# Tuning a nanobody against a YlxR domain protein

The starting design was a nanobody modelled against the strands and loops of a YlxR domain-containing protein from the Terrabacteria group. All structures and binding outcomes described here were computed, not measured.

Target: MKHVPLRMCVACRKRRPKGELLRVVLTEGGFLLDPTGKLPGRGAYVCPDNPDCWTEKKLRRFAGGRAKALSEALMAHLGGKDGQNTHLPAG

Starting design: QVQLVESGGGLVQAGGSLRLSCAASGSISKYILMGWYRQAPGKQRELVAAINSGGVTVYADSVKGRFTLSRDNAKNTVYLQMNSLKPEDTAVYYCNVATRREYWGQGTQVTVSS

Structure prediction before any mutation:
Amino acid sequence: MKHVPLRMCVACRKRRPKGELLRVVLTEGGFLLDPTGKLPGRGAYVCPDNPDCWTEKKLRRFAGGRAKALSEALMAHLGGKDGQNTHLPAG
Amino acid sequence: QVQLVESGGGLVQAGGSLRLSCAASGSISKYILMGWYRQAPGKQRELVAAINSGGVTVYADSVKGRFTLSRDNAKNTVYLQMNSLKPEDTAVYYCNVATRREYWGQGTQVTVSS
């Protein structure tokens, strides 16, 4: 019996183990990228390792008019390595 | 790497207010998630509230209407305004920043006396 939950990426529609996907929560005020998996609400999932899944075109069915903003958020969050993203001055 | 500086905890009477703050520095993406978790003795750590850089928030049901999370993007600082505090809000409150990795503050004690 399989015990690994699968989820579908909303962009490419490929089914993958839930732990391999980035969770996205859509609220009345907008979307939240949920790398914790712990935020309340129904989640959608996106491949974190495939930039083609982060394009506005691929996200339009899921996000509609918010597809551009979601695409930009995914590219900003996933397009760099930890510790090598945009730096802020020490403050 | 992300560094977190928490402040604002303490002792307060039931019905009172406290404001927690958490300043993040280091490599921070525009759309990271910042927020607060809490842990009371003998309980698991639970989400209190989280906010993204665009100001979108979620709250635990137990704090909705009493707590307000806000964010100053210029300072990469989040503020948790806690009003109408109850003894059951007593816990250690931890700042959390989530990017590809999670970062945690050291925790600040909030104690609400009856």

Numbering runs sequentially along each chain, not by an antibody scheme, and residues belong to the binder unless marked as the target's.

CDR2 gathered around target Leu32, which touched Asn52, Val56 and Val58. Leu33 in CDR1 and Leu47 in the framework leaned on the target loop carrying Leu39. In CDR3, Arg100 met target Asp82, and Glu102 formed a salt bridge with target Lys38. Each trial altered the best design so far, called the template, and was compared with it.

## CDR2 and the flanking loops

Trial 1 changed Ser27 to Leu and Arg100 to Gln. The serine had no stable partner, while the arginine lay against target Asp82. The variant ranked lower. It could not be placed reliably on the target, so contacts offered no explanation.

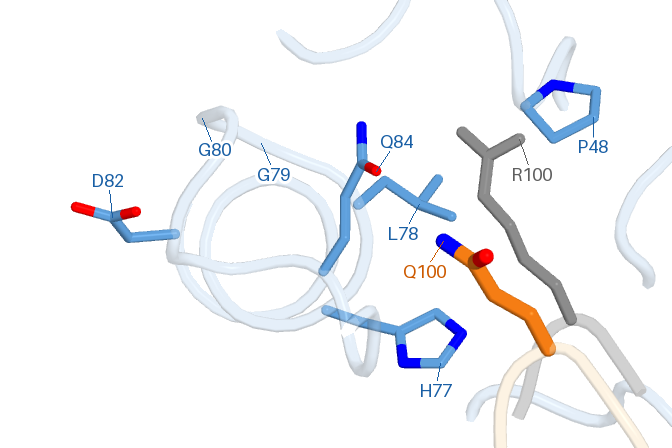
Arg100 to Gln near target His77 and Asp82, with the old side chain gray, the new one orange and target residues blue. Only one of the repeated predictions is pictured each time, with dashes for its possible hydrogen bonds; the description keeps to bonds found in a majority of the models.

Trial 2 changed Val58, which touched target Leu32, Leu39 and Pro40, to Ile. The predicted effect was positive, and this became the template. Ile58 touched target Thr27, Leu32 and Pro40. Its extra carbon probably filled this largely hydrophobic patch better while preserving valine's branched shape.

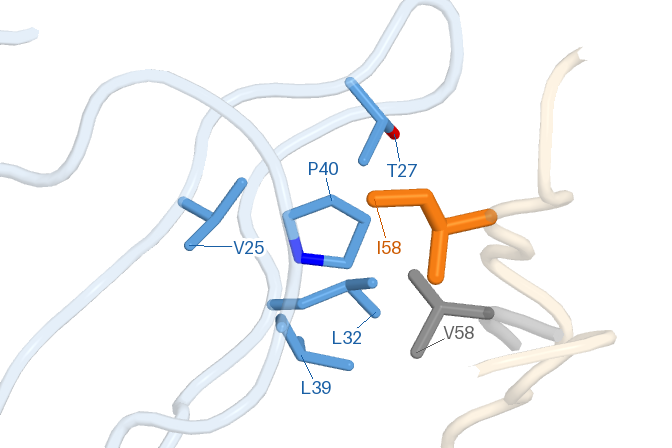
Val58 to Ile among target Thr27, Leu32, Leu39 and Pro40.

Trial 3 paired Tyr31 to Trp with Val56 to Tyr. Tyr31 had grazed target His77, and Val56 had rested on target Gly29, Gly30 and Leu32. The pair was predicted to bind far worse. No dependable pose emerged; either larger ring may have crowded the interface.

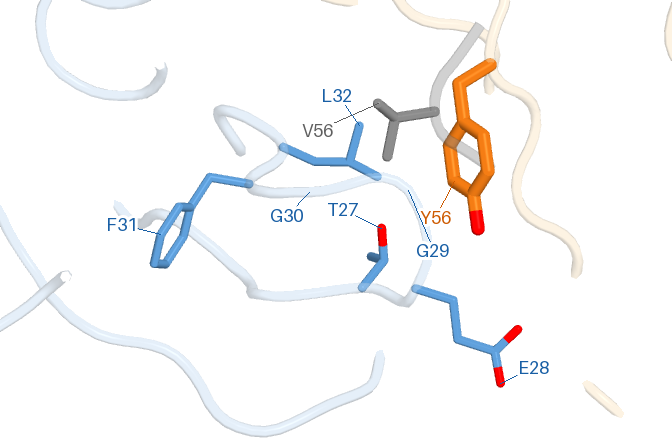
Val56 to Tyr beside target Gly29, Gly30 and Leu32.

Trial 4 changed Asn52 to Met and Thr57 to Gln. The asparagine had sat against target Leu32, and the threonine had brushed target Thr27 and Leu32. This design ranked far lower. Its placement was uncertain, leaving poor accommodation of the longer side chains only a guess.

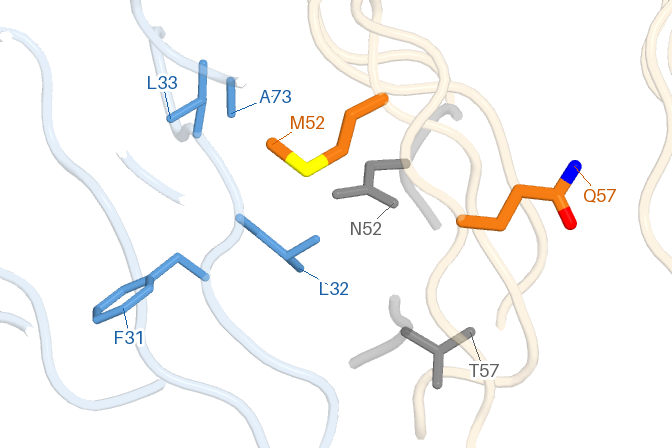
Asn52 to Met and Thr57 to Gln near target Phe31 and Leu32.

Trial 5 combined Leu33 to Phe with Asn52 to Asp, at positions touching target Leu39 and Leu32, respectively. The predicted effect was strongly negative. Without a trustworthy pose, nothing showed whether the added bulk or the new charge was responsible.

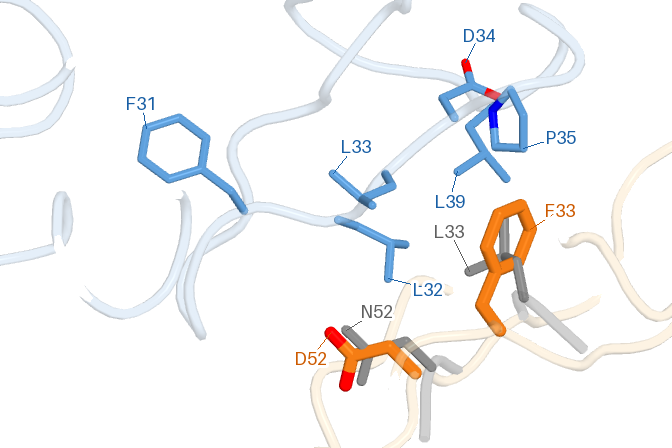
Binder Leu33 to Phe and Asn52 to Asp near target Leu32, Pro35 and Leu39.

Trial 6 changed Asn52 to Lys and returned Ile58 to Val. Both old residues had touched target Leu32, with Ile58 also reaching target Thr27 and Pro40. The variant ranked far lower and had no clear binding arrangement. It surrendered the earlier gain at position 58, and a long, charged lysine may also have suited the hydrophobic surface poorly.

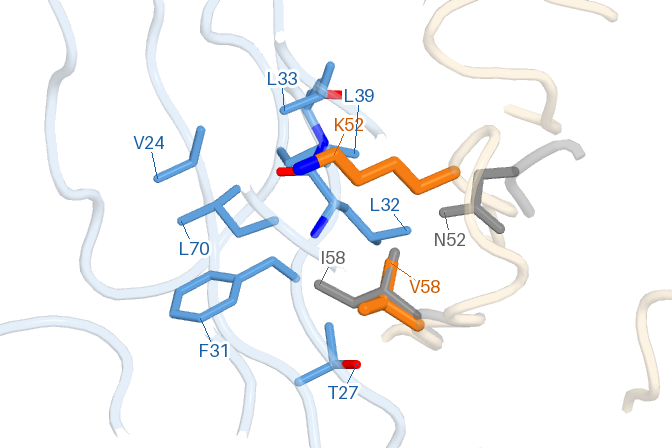
Ile58 to Val and Asn52 to Lys, laid onto the earlier design's pose, near target Thr27, Leu32 and Leu39.

## CDR1 and CDR3

Trial 7 changed Ile32 to Tyr and Thr99 to Ser. Ile32 had lacked a lasting contact, and Thr99 had only skimmed target Pro35. The design was predicted to bind better, and both substitutions entered the template.

The new side chains made only light contacts, Tyr32 with target Leu88 and Ser99 with target Pro35 and His77. However, the binder shifted and engaged the target's C-terminal tail. Gly26 and Ile28 formed backbone-to-backbone hydrogen bonds with target Leu88 and Thr86, respectively, and Ser25 met target Ala90. This strand-like pairing probably explained the gain, though neither substitution could be credited alone.

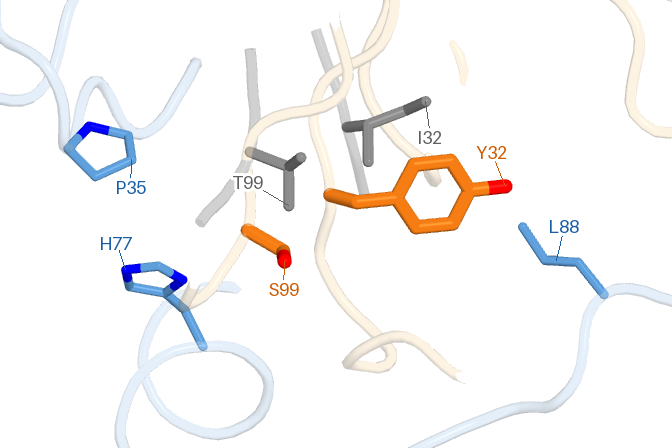
Ile32 to Tyr and Thr99 to Ser with target Pro35, His77 and Leu88.

Trial 8 changed Gly26 to Leu and Tyr59 to Arg. The glycine had bonded to the backbone of target Leu88, while the tyrosine had grazed target Pro40. Predicted binding was far worse. Neither new residue held a contact, and the binder moved, losing its tail contacts at positions 25, 26 and 28. Tyr32 gained contacts with target Leu33 and His77, apparently too little to compensate.

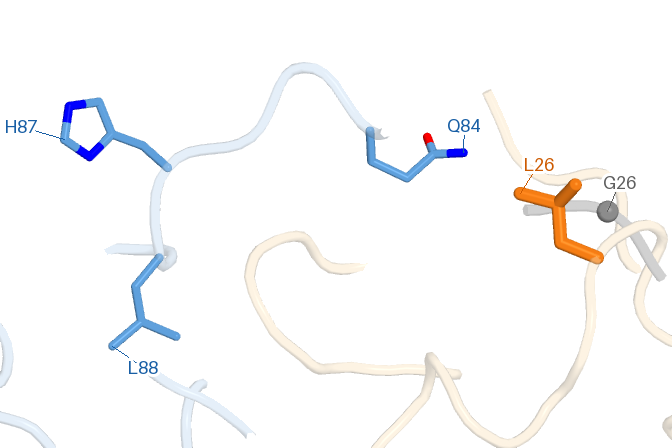
Gly26 to Leu near target His87 and Leu88.

Trial 9 shortened Leu33 to Ala and Glu102 to Asp. The leucine had leaned on target Leu39, and the glutamate, in this template, only brushed target Thr36 and Lys38. The result ranked far lower. Asp102 made a hydrogen bond to target Thr36 and a salt bridge with target Lys38, but Ala33 lost contact, the pose changed and the tail pairing broke. Removing the leucine's support may have outweighed the local polar gains.

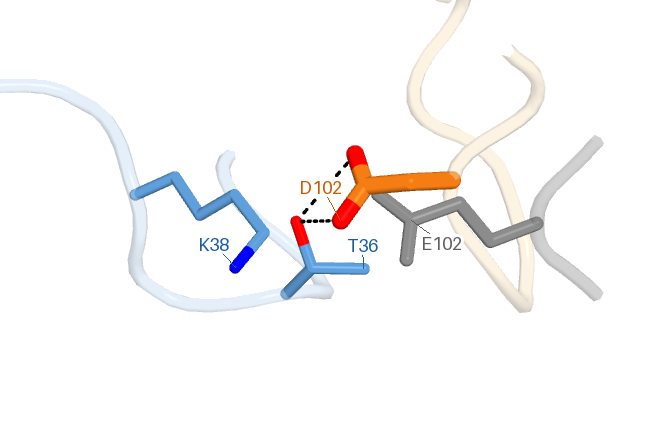
Glu102 to Asp beside target Thr36 and Lys38.

Trial 10 changed only Gly26, the backbone partner of target Leu88, to Thr. The predicted effect was large and negative. Again the binder shifted and positions 25, 26 and 28 released the tail. Glycine allows backbone angles and close approaches that other residues resist, which could explain both this result and the leucine variant.

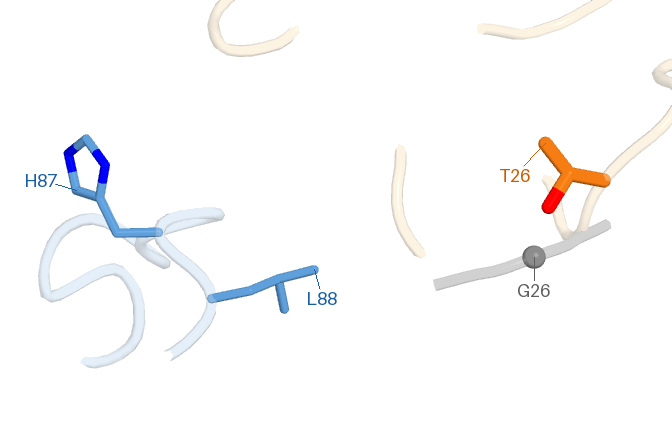
Gly26 to Thr near target His87 and Leu88.

Trial 11 changed Lys30, which lay against target Gln84 and bonded to its backbone, to Gly. The ranking was essentially unchanged, so the template stayed. Gly30 merely grazed target Ala76, and Ser25 left target Ala90, suggesting that the lost contacts were dispensable.

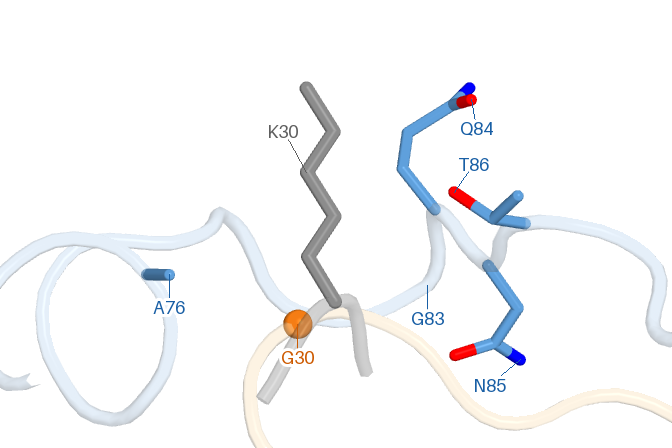
Lys30 to Gly near target Ala76 and Gln84.

Trial 12 changed Ile28 to Phe and Arg100 to Asn. Ile28 had paired with target Thr86 and rested on target Leu88; Arg100 had hydrogen-bonded to the backbone of target His77. The variant was predicted to bind worse. Both new residues made only glancing contacts, and the bond between Lys30 and target Gln84 also vanished. Lost hydrogen bonds in either loop could have been responsible.

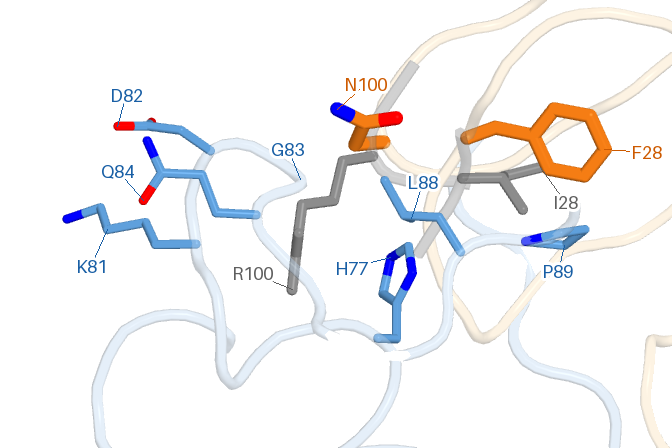
Ile28 to Phe and Arg100 to Asn with target His77, Asp82 and Leu88.

## Around target Leu32 and His77

Trial 13 changed Ile58, then nestled among target Thr27, Leu32, Leu39 and Pro40, to Trp. It ranked far lower. Trp58 kept these neighbours except target Leu39, while framework Tyr37 and Leu47 lost target Lys38 and Pro40, respectively. The large ring probably pushed that target loop away from the framework.

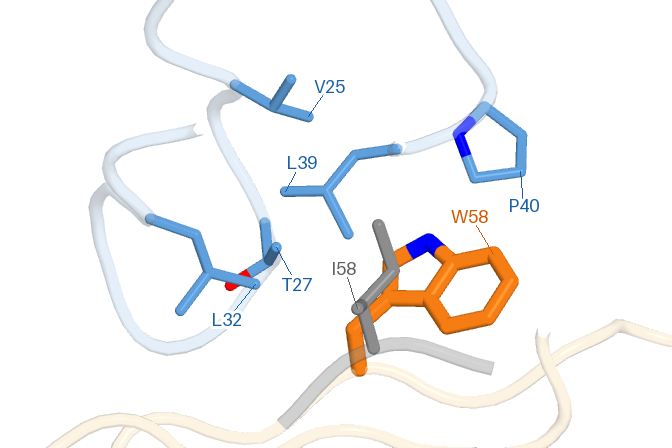
Ile58 to Trp among target Thr27, Leu32, Leu39 and Pro40.

Trial 14 changed Ile58 to Pro in the same patch, and Ser99, lightly touching target Pro35 and His77, to Gly. The predicted effect was strongly negative, and no reliable complex emerged. Proline lacks a backbone hydrogen-bond donor and may have distorted CDR2, while glycine may have loosened CDR3.

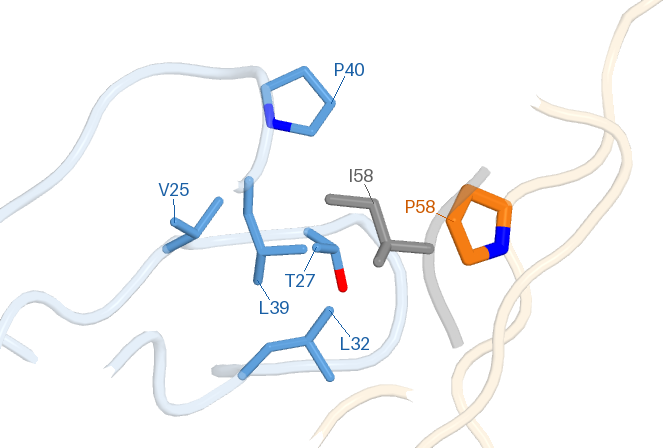
Ile58 to Pro among target Thr27, Leu32, Leu39 and Pro40.

Trial 15 changed Asn52 to Asp and Arg100 to Lys. Asn52 had touched target Leu32, and Arg100 had bonded to the backbone of target His77. The pair ranked higher and was carried forward. Asp52 stayed on target Leu32, and Lys100 lay against target His77 without the hydrogen bond. These contacts did not explain the gain. Aspartate was evidently acceptable here, casting suspicion on Phe33 in trial 5, although that template differed.

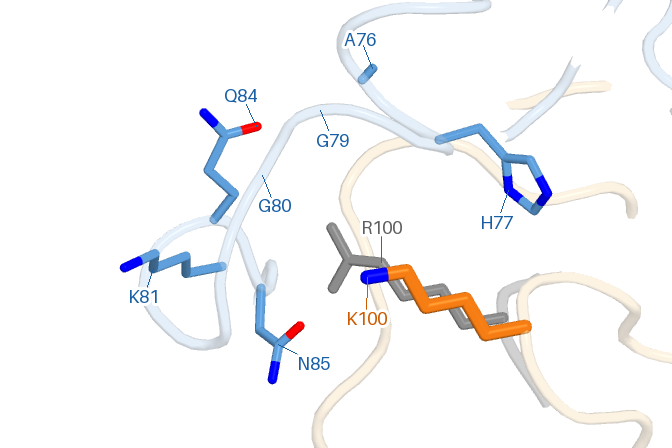
Arg100 to Lys near target Ala76 and His77.

Trial 16 changed Lys30 to Arg and Lys100 to Met. Lys30 had touched target Ala76 and paired with target Gln84; Lys100 had rested on target His77. The predicted effect was neutral, and the template was retained. The contacts with target Ala76 and His77 persisted, though the backbone bond did not. A long side chain may therefore have mattered more than charge at position 100.

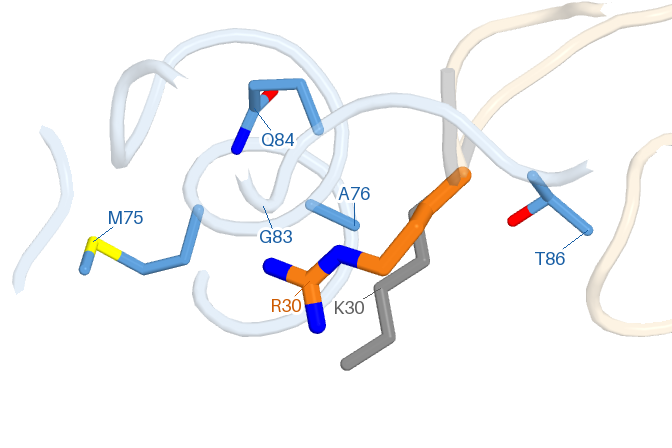
Lys30 to Arg near target Ala76 and Gln84.

## CDR3 and the target loop around Lys38

Trial 17 changed Ser99 to Gly and Glu102 to Gln. Ser99 had skimmed target Pro35 and His77, while Glu102 had touched target Thr36 and formed a salt bridge with target Lys38. The design ranked lower. Gly99 kept the light contacts, but Gln102 only brushed target Thr36, and Tyr37 lost target Lys38. Removing the charge pair was a plausible cause, though glycine's flexibility may have contributed.

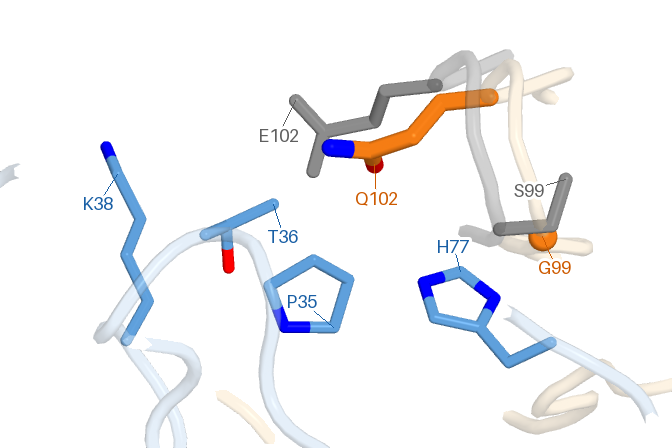
Glu102 to Gln and Ser99 to Gly with target Pro35, Thr36, Lys38 and His77.

## The whole interface

The best design came from trial 15. It carried Ile32 to Tyr, Asn52 to Asp, Val58 to Ile, Thr99 to Ser and Arg100 to Lys. It ranked far higher than the start, with a confidently predicted interface.

Final design: QVQLVESGGGLVQAGGSLRLSCAASGSISKYYLMGWYRQAPGKQRELVAAIDSGGVTIYADSVKGRFTLSRDNAKNTVYLQMNSLKPEDTAVYYCNVASKREYWGQGTQVTVSS

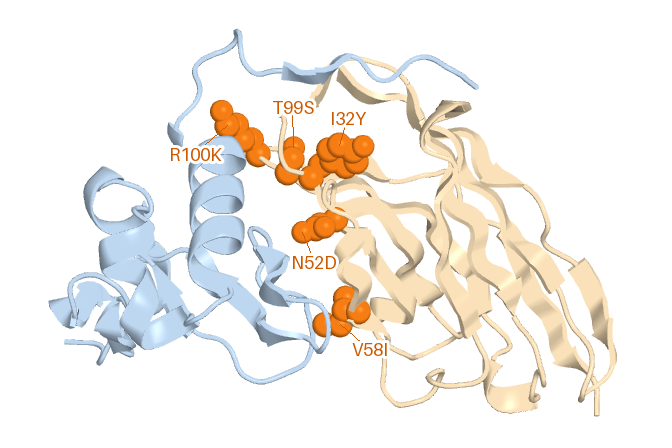
The final complex, with the target pale blue, the binder pale orange and side chains differing from the start as orange spheres.

The predictions favored medium-sized aliphatic residues over target Leu32, Leu39 and Pro40, with Ile58 supported by Val56 and Leu47. Nearby, they favored short, polar Asp or Asn at position 52. Along the target's tail, they favored backbone pairing through Gly26 and Ile28, which appeared when Tyr32 and Ser99 arrived together. Tyr31 and a long side chain at position 100 covered the target helix around His77, while acidic Glu102 complemented target Lys38. Position 30 was tolerant.

The clearest things to avoid were replacing Gly26 and putting a bulky ring at position 58. Paired substitutions also argued, less directly, against replacing binder Leu33, introducing larger aromatics at 28, 31 or 56, lengthening residue 52, placing proline at 58 or neutralizing Glu102.